Student: Which surface of the target, a trigger factor C-terminal domain-containing protein from Candidatus Saccharibacteria, does this 69-residue minibinder cover?

Target: MENILDSDINSLPLTPVAEELSLEAKVAEARQRAEVADIASIPGWPRIKEQMKQDALNLRLHRDLEFGPNDSDEKVGKEVRSRLLMAQWIEKYIERIEGAVLAVEVMTKEAEDEQQS

Starting binder: GRKRYIFYKFKEFFRDFLRRLRNNPDLFRSLFGLDDLDDEEVERILDSFFDFFEDFQDKFEVIFLDDED

Modelled complex:
């Protein structure tokens, strides 16, 4: 029961996990995860991550959002929703990158164990 | 070199993600809980994402390239 593992976050750059994958598709997915994990390898990644978290917080707090007296409720609602969704996307992107690091570590360990059996 | 390659991968990850969502609006609806929005509303939100994230990803270029070192 993998629903607890936030599998939706891991599927954004990869094929949906709803069905059994061929070996070729599994190799391609692993390669893409390794490429995503490599983003976290740069020295500045912790600084980028912190700036992204702050950007998401600013979007959620509406710190730069202003309404004019002529703005309709519909326009205001669409803008608020768009900013919430952008914040959620940023947060999912961070989780996807850091989740890829962990997934690569797990897959590497599983491959080593299979090699020894 | 490697820093520029990783920056291009960072941007390609963004671009491929957004392109995939534009090509599969049901996936976008599912990931963001937007099942009650029609295709026109979904497309408008995706356009806003493209507009916002072009500037967003570029502001990190200095950190990726570390060209001040």
């Amino acid at each position: 029961m993998e629903n607890i593992l936030d599998s939706d976050i891991n599927s954004l750059p990869l094929t949906p996990v709803a069905e059994e994958l061929s070996l070729e598709a599994k190799v391609a997915e692993a390669r893409q995860r390794a490429e995503v994990a490599d983003i976290a390898s740069i020295p500045g990644w912790p600084r980028i991550k912190e700036q992204m978290k702050q950007d998401a917080l600013n979007l959620r707090l509406h710190r730069d959002l202003e309404f004019g007296p002529n703005d309709s409720d519909e326009k205001v609602g669409k803008e608020v929703r768009s900013r919430l969704l952008m914040a959620q996307w940023i947060e999912k992107y961070i989780e996807r990158i850091e989740g890829a690091v962990l997934a690569v570590e797990v897959m590497t360990k599983e491959a080593e164990d299979e090699q020894q059996s | 070199g490697r820093k520029r390659y990783i920056f291009y991968k960072f941007k390609e990850f963004f671009r491929d993600f957004l392109r995939r969502l534009r090509n599969n609006p049901d996936l976008f609806r599912s990931l963001f809980g937007l099942d009650d929005l029609d295709d026109e509303e979904v497309e408008r939100i995706l356009d806003s994402f493209f507009d916002f994230f072009e500037d967003f990803q570029d502001k990190f270029e200095v950190i990726f390239l570390d060209d001040e070192d």

Tutor: A helical, hydrophobic patch around the target's Ile48, Met52, Leu85, Met86, Trp89 and Tyr93, edged with charges. All structures and binding outcomes here are computed, not measured. Edited positions are the binder's; the partners they touch are the target's.

Student: F13G and F14M change helix 1, where Phe13 touches Val36, Ile39, Tyr93 and Arg96, and Phe14 touches Trp89 and Tyr93. Is the mutant a stronger or weaker binder?

Tutor: Stronger, by prediction, so it becomes the working design. Gly13 only grazes Tyr93, but Met14 retains its partners and adds a backbone hydrogen bond to Tyr93. The binder's Phe10 and Phe17 gain contacts, so less bulk may let the helix settle closer.

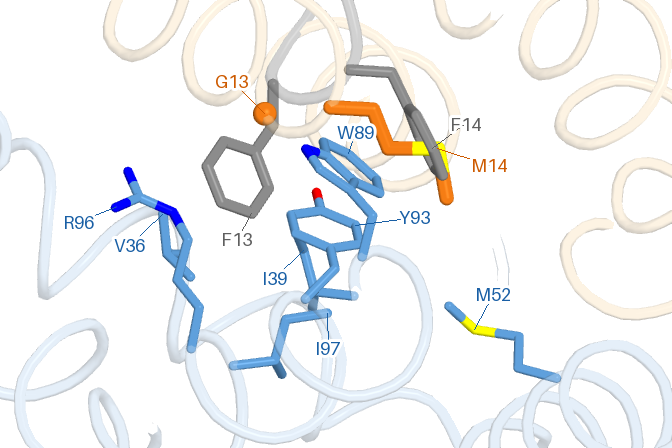
F13G and F14M near Trp89 and Tyr93, with old side chains gray, new ones orange and target residues blue. Each close-up shows one of several predicted models, with close polar atoms joined by dashes; the text follows the consensus of the predictions, so the two can differ.

Student: Leu21 grazes Trp89, and Phe60 in helix 3 rests against Ile48, Gln51 and Met52. Do L21Q and F60V strengthen or weaken the complex?

Tutor: They weaken it in the model. Gln21 has no lasting partner, and Val60 reaches only Ile48, probably covering too little surface.

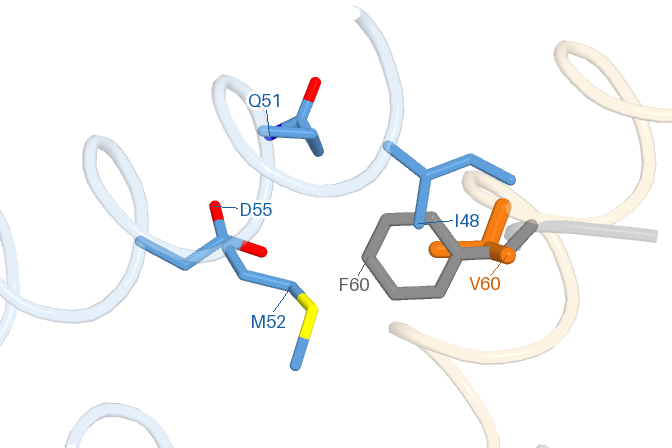
F60V beside Ile48, Gln51 and Met52.

Student: F10H and L21F: keep or toss? Phe10 lies against Ile39, Met52, Tyr93 and Ile97, while Leu21 skims Trp89.

Tutor: Toss; predicted binding worsens greatly, with no reliable docking. Histidine may be too polar for that greasy site, though either edit could be responsible.

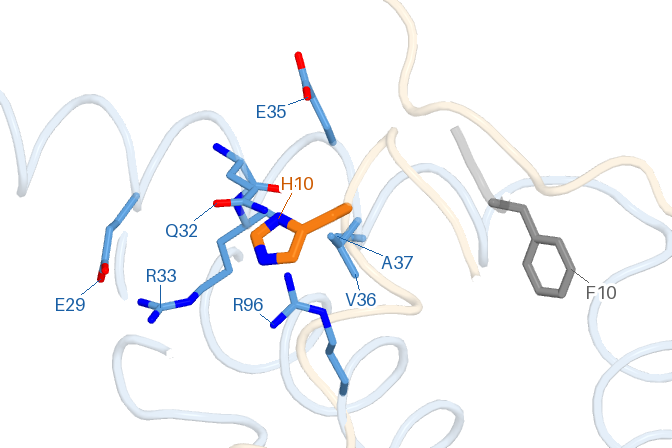
F10H overlaid on the earlier pose, with Glu35, Val36 and Arg96.

Student: Arg20 brushes Leu14, Phe32 in helix 2 contacts Leu85, Gln88, Trp89 and Lys92, and Phe64 covers Ile42 and Ile48. Is R20I, F32L, F64D stronger or weaker?

Tutor: Far weaker, the prediction says, and its placement is uncertain. Losing both rings and putting a charge against isoleucines could each be costly.

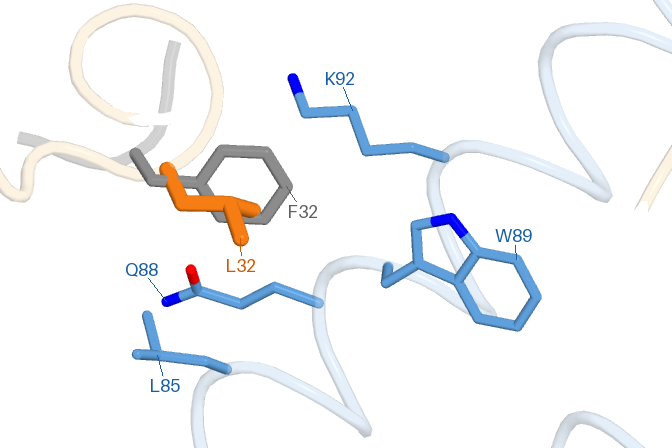
F32L near Leu85, Gln88, Trp89 and Lys92.

Student: What do F32E, L37W and F49M do to the complex? Phe32 has those same partners, loop residue Leu37 grazes Arg81, and Phe49 meets Leu85, Met86 and Trp89.

Tutor: They sharply weaken the modelled complex, leaving no trustworthy arrangement. Stripping aromatic neighbors from Trp89 is a plausible cause.

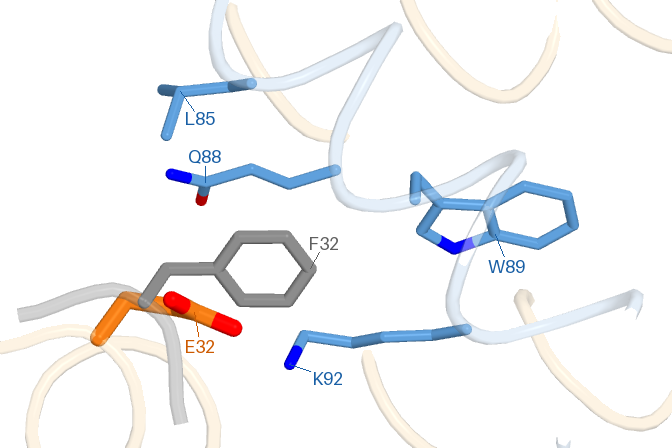
F32E overlaid on the earlier pose, near Leu85 and Trp89.

Student: F32Q and F60W replace the rings facing Trp89 and Met52, respectively. Keep or toss?

Tutor: Toss; computed binding worsens. Gln32 retains only Leu85. Trp60 touches Met52 and Ile90 and hydrogen-bonds to Asp55, but neighboring contacts shift, and the new bond apparently cannot repay the lost packing.

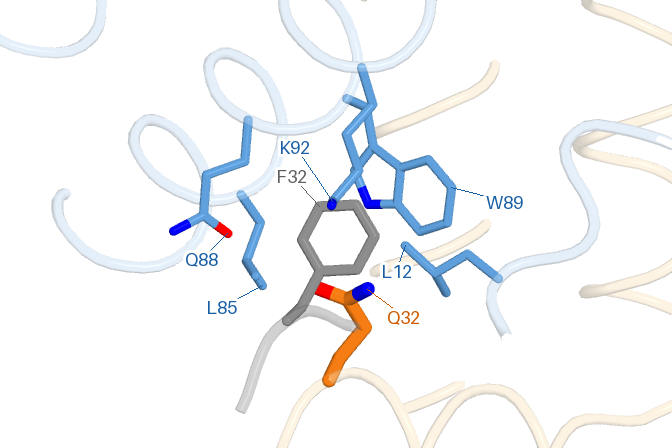
F32Q beside Leu85, Gln88 and Trp89.

Student: Phe49 sits against Leu85, Met86 and Trp89, and Lys59 forms a salt bridge with Asp55. Stronger or weaker with F49L and K59V?

Tutor: Much weaker, as predicted, with no dependable binding position. Leucine probably underfills the site, and valine cannot pair with aspartate.

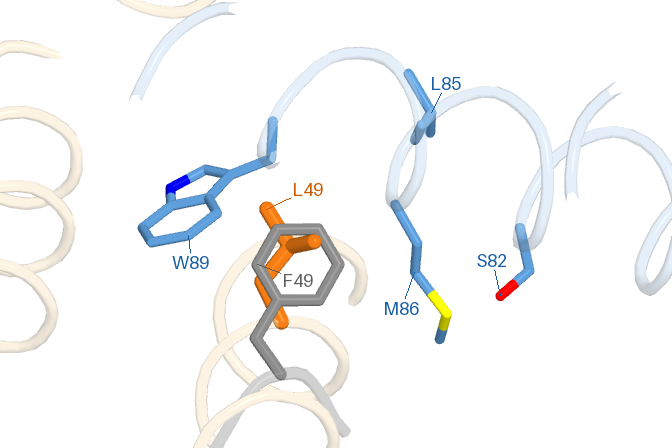
F49L near Leu85, Met86 and Trp89.

Student: Met14 contacts Trp89 and Tyr93, and Phe56 contacts Met52, Asp55 and Ile90. Do M14E and F56L strengthen or weaken things?

Tutor: They weaken predicted binding greatly, and the docking is unresolved. Burying glutamate among aromatic rings is likely expensive, and the smaller leucine may add to that.

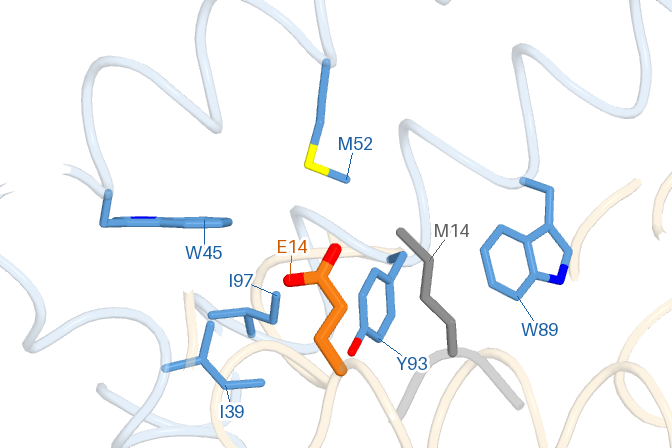
M14E overlaid on the earlier pose, near Trp89 and Tyr93.

Student: In helix 3, Arg44 sits near the similarly charged Lys78, and Ile63 touches Gly44, Arg47 and Ile48. R44E and I63L: keep or toss?

Tutor: Keep; predicted binding improves, and both join the working design. Glu44 only brushes Lys78 but presumably removes repulsion. Leu63 lies against Ile48 and Gln51, and the binder's Asp66 gains a salt bridge to Arg47. Neither edit can take sole credit.

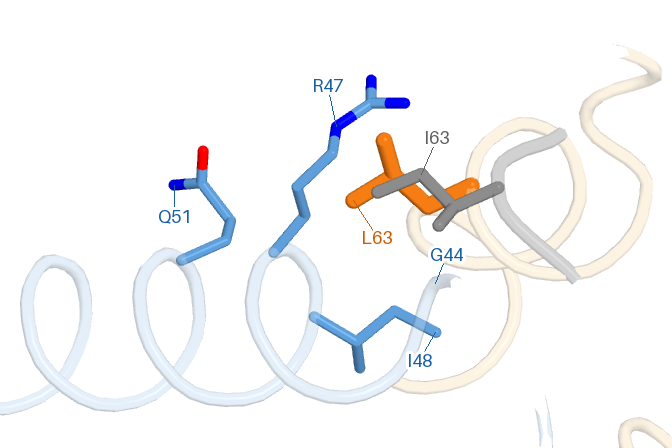
I63L beside Arg47, Ile48 and Gln51.

Student: Phe17 and Leu18 both touch Trp89, and Phe60 covers Ile48, Gln51 and Met52. Is F17M, L18M, F60I stronger or weaker?

Tutor: Weaker in the model. Both methionines hold Trp89, and Met17 adds Tyr93, but Ile60 hardly reaches Ile48 or Met52. That and the loss of the binder's Asp66 salt bridge may explain it.

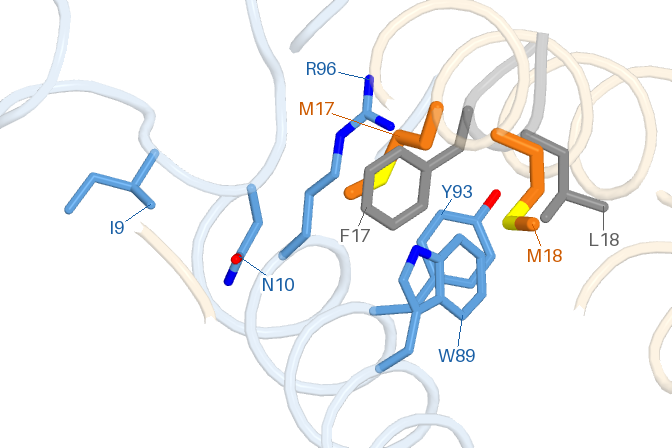
F17M and L18M near Trp89 and Tyr93.

Student: Leu21 skims Trp89, and Phe56 now rests on Asp55 and Ile90. How do L21N and F56D affect the complex?

Tutor: They are predicted to weaken it severely, with no credible placement. An aspartate here would probably repel Asp55 and abandon Ile90.

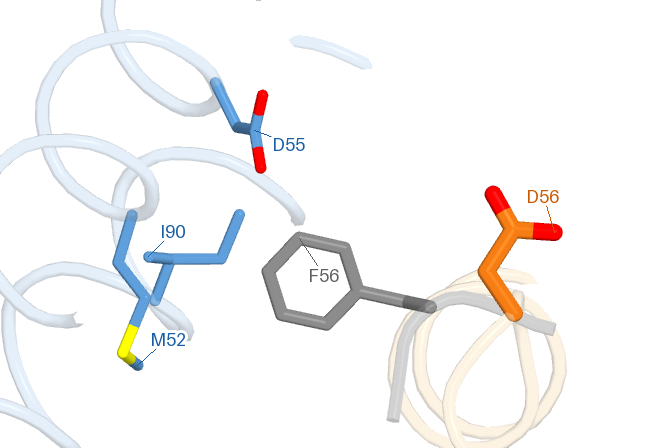
F56D overlaid on the earlier pose, near Met52, Asp55 and Ile90.

Student: K9S and F32Y: keep or toss? Lys9 pairs with Glu35, and Phe32 spans Leu85, Gln88, Trp89 and Lys92.

Tutor: Toss; computed binding is far worse and the fit undetermined. Serine gives up the salt bridge, and tyrosine's hydroxyl may be hard to accommodate, so even this conservative swap is suspect.

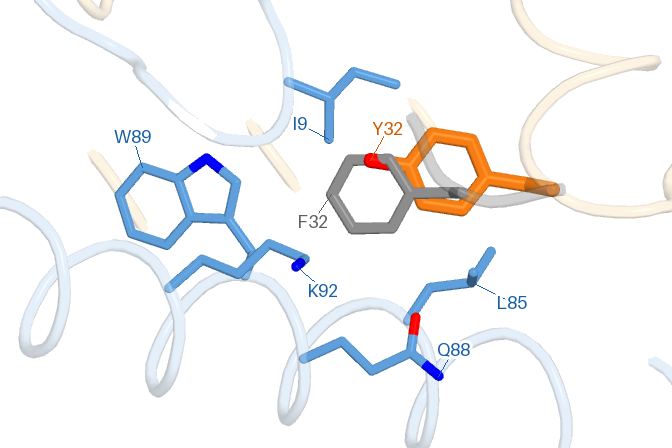
F32Y near Leu85, Trp89 and Lys92.

Student: Arg20 now lies near Arg96, another positive charge, while Leu27 in helix 2 has no regular partner. Stronger or weaker with R20H and L27E?

Tutor: Neither; it is predicted to be about on par, so the working design stays. Neither new residue holds a contact, and removing that repulsion seems to achieve little here.

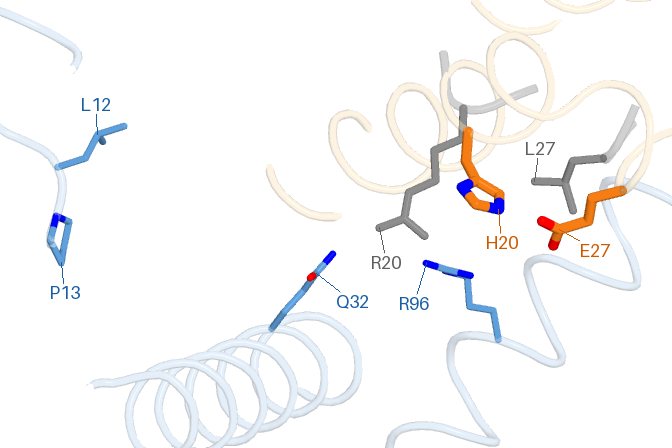
R20H and L27E, with Pro13, Gln32 and Arg96.

Student: In helix 1, Ile6 touches Asp38, Ile39 and Ile42, and Leu18 touches Trp89. Do I6Y and L18E strengthen or weaken the complex?

Tutor: They weaken it greatly in the prediction, which finds no convincing arrangement. Tyrosine may crowd its site, while glutamate is a poor partner for tryptophan's hydrophobic face.

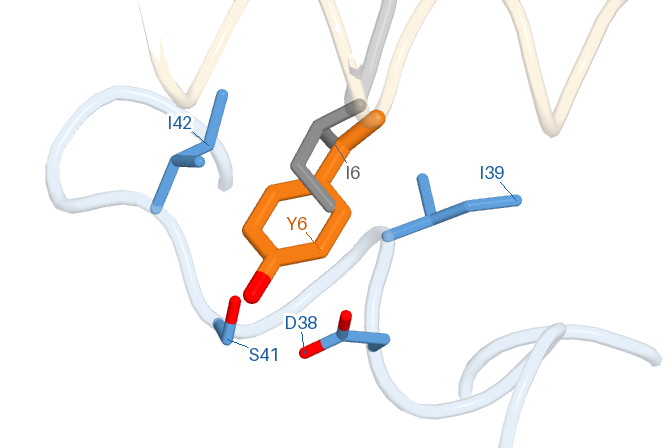
I6Y overlaid on the earlier pose, near Asp38, Ile39 and Ile42.

Student: In the loop, Leu34 contacts Leu85 and Leu37 brushes Arg81. Keep or toss L34F and L37F?

Tutor: Toss; expected binding drops steeply, and the docking is unreliable. The contacts don't explain it, though bulky rings might distort the loop.

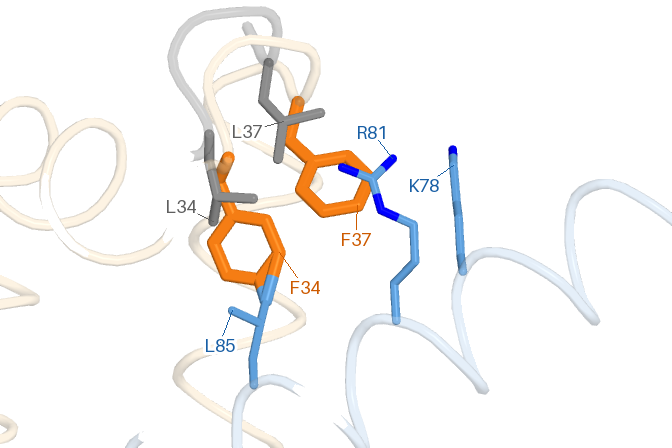
L34F and L37F near Lys78, Arg81 and Leu85.

Student: Met14 lies against Trp89 and Tyr93, and Phe60 against Ile48, Gln51 and Met52. Is M14F with F60I stronger or weaker?

Tutor: Far weaker by prediction, with no settled position. Isoleucine probably underfills its site again. Phe14 was tolerated in the starting design, so any harm from it would depend on its surroundings.

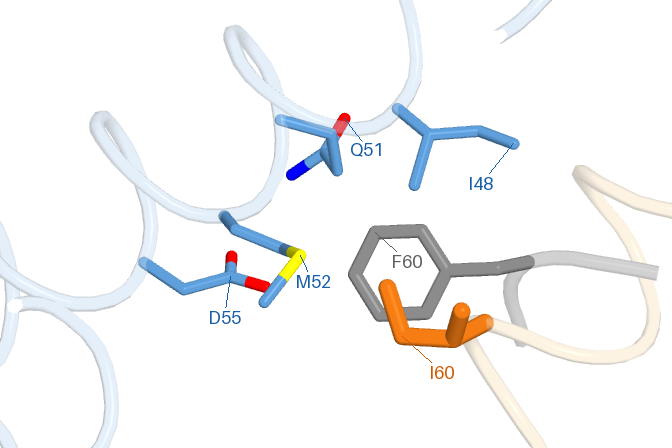
F60I beside Ile48, Gln51 and Met52.

Student: Arg20 faces Arg96, Leu31 grazes Lys92, and Ser48 skims Ser82 and Met86. What do R20E, L31E and S48D do to the complex?

Tutor: They strengthen it in the model, and all enter the working design. Glu20 forms a salt bridge with Arg96, Glu31 adds a salt bridge and backbone hydrogen bond with Lys92, and Asp48 still makes only slight contact. Since histidine at 20 brought no evident gain, attraction may matter more than merely removing repulsion.

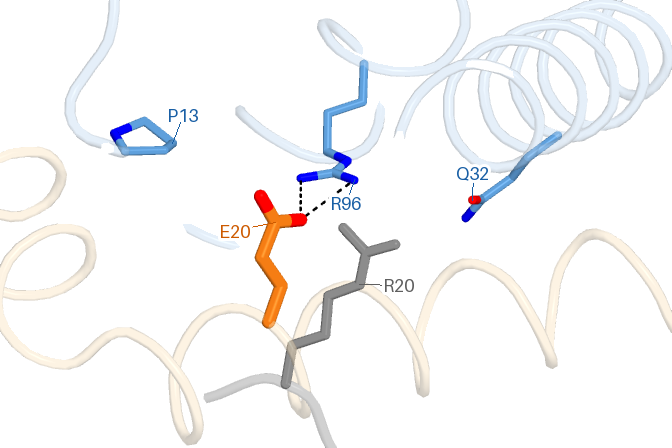
R20E with Pro13, Gln32 and Arg96.

Student: Leu21 brushes Trp89, and Phe52 in helix 3 contacts Leu59, Met86 and Ile90. L21F and F52L: keep or toss?

Tutor: Toss; predicted binding worsens greatly. Phe21 still only brushes Trp89, Leu52 retains just Met86, and the binder's Met14 loses its hydrogen bond. Lost hydrophobic coverage is a likely cause.

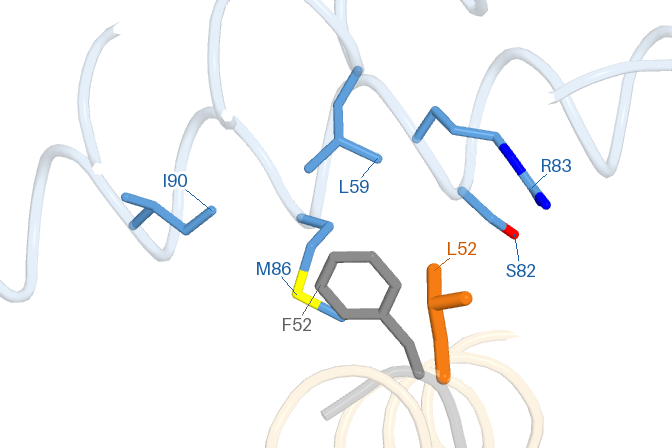
F52L near Leu59, Met86 and Ile90.

Student: Which design comes out best overall?

Tutor: The one carrying F13G, F14M, R20E, L31E, R44E, S48D and I63L. It is predicted to bind far better than the start, with a confidently modelled interface.

Final binder: GRKRYIFYKFKEGMRDFLRELRNNPDLFRSEFGLDDLDDEEVEEILDDFFDFFEDFQDKFEVLFLDDED

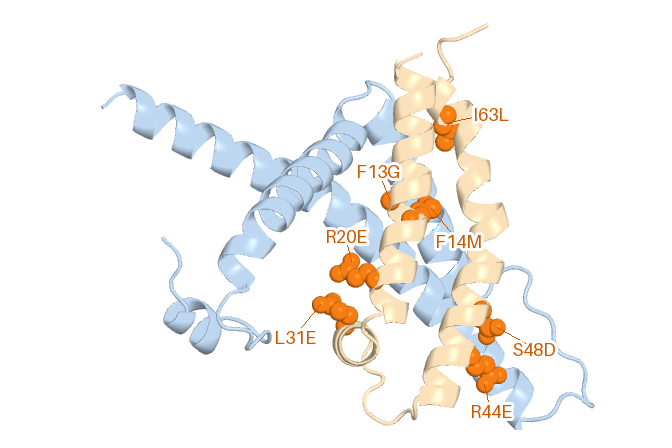
The final complex, with the target pale blue, the binder pale orange and side chains that differ from the start as orange spheres.

Student: So what does this target want?

Tutor: The predictions favor a broad hydrophobic center: the binder's Phe10, Met14, Phe17 and Leu18 around the target's Tyr93 and Trp89; Phe32, Phe49 and Phe52 along Leu85, Met86 and Trp89; and Phe56, Phe60 and Phe64 across Ile90, Met52 and Ile48. A tiny residue at 13 appears to work well alongside Met14.

At the rim, they favor complementary charges: binder glutamates at 20, 31 and 44, which finally pair with Arg96, Lys92 and Lys78; Asp66 against Arg47; and Arg2, Lys9 and Lys59 against Asp38, Glu35 and Asp55.

Because the edits came in groups, individual roles remain inferences. Still, the predictions argue against burying charges in the center, enlarging the loop leucines, or replacing the phenylalanines at 32, 49, 52, 56 and 60.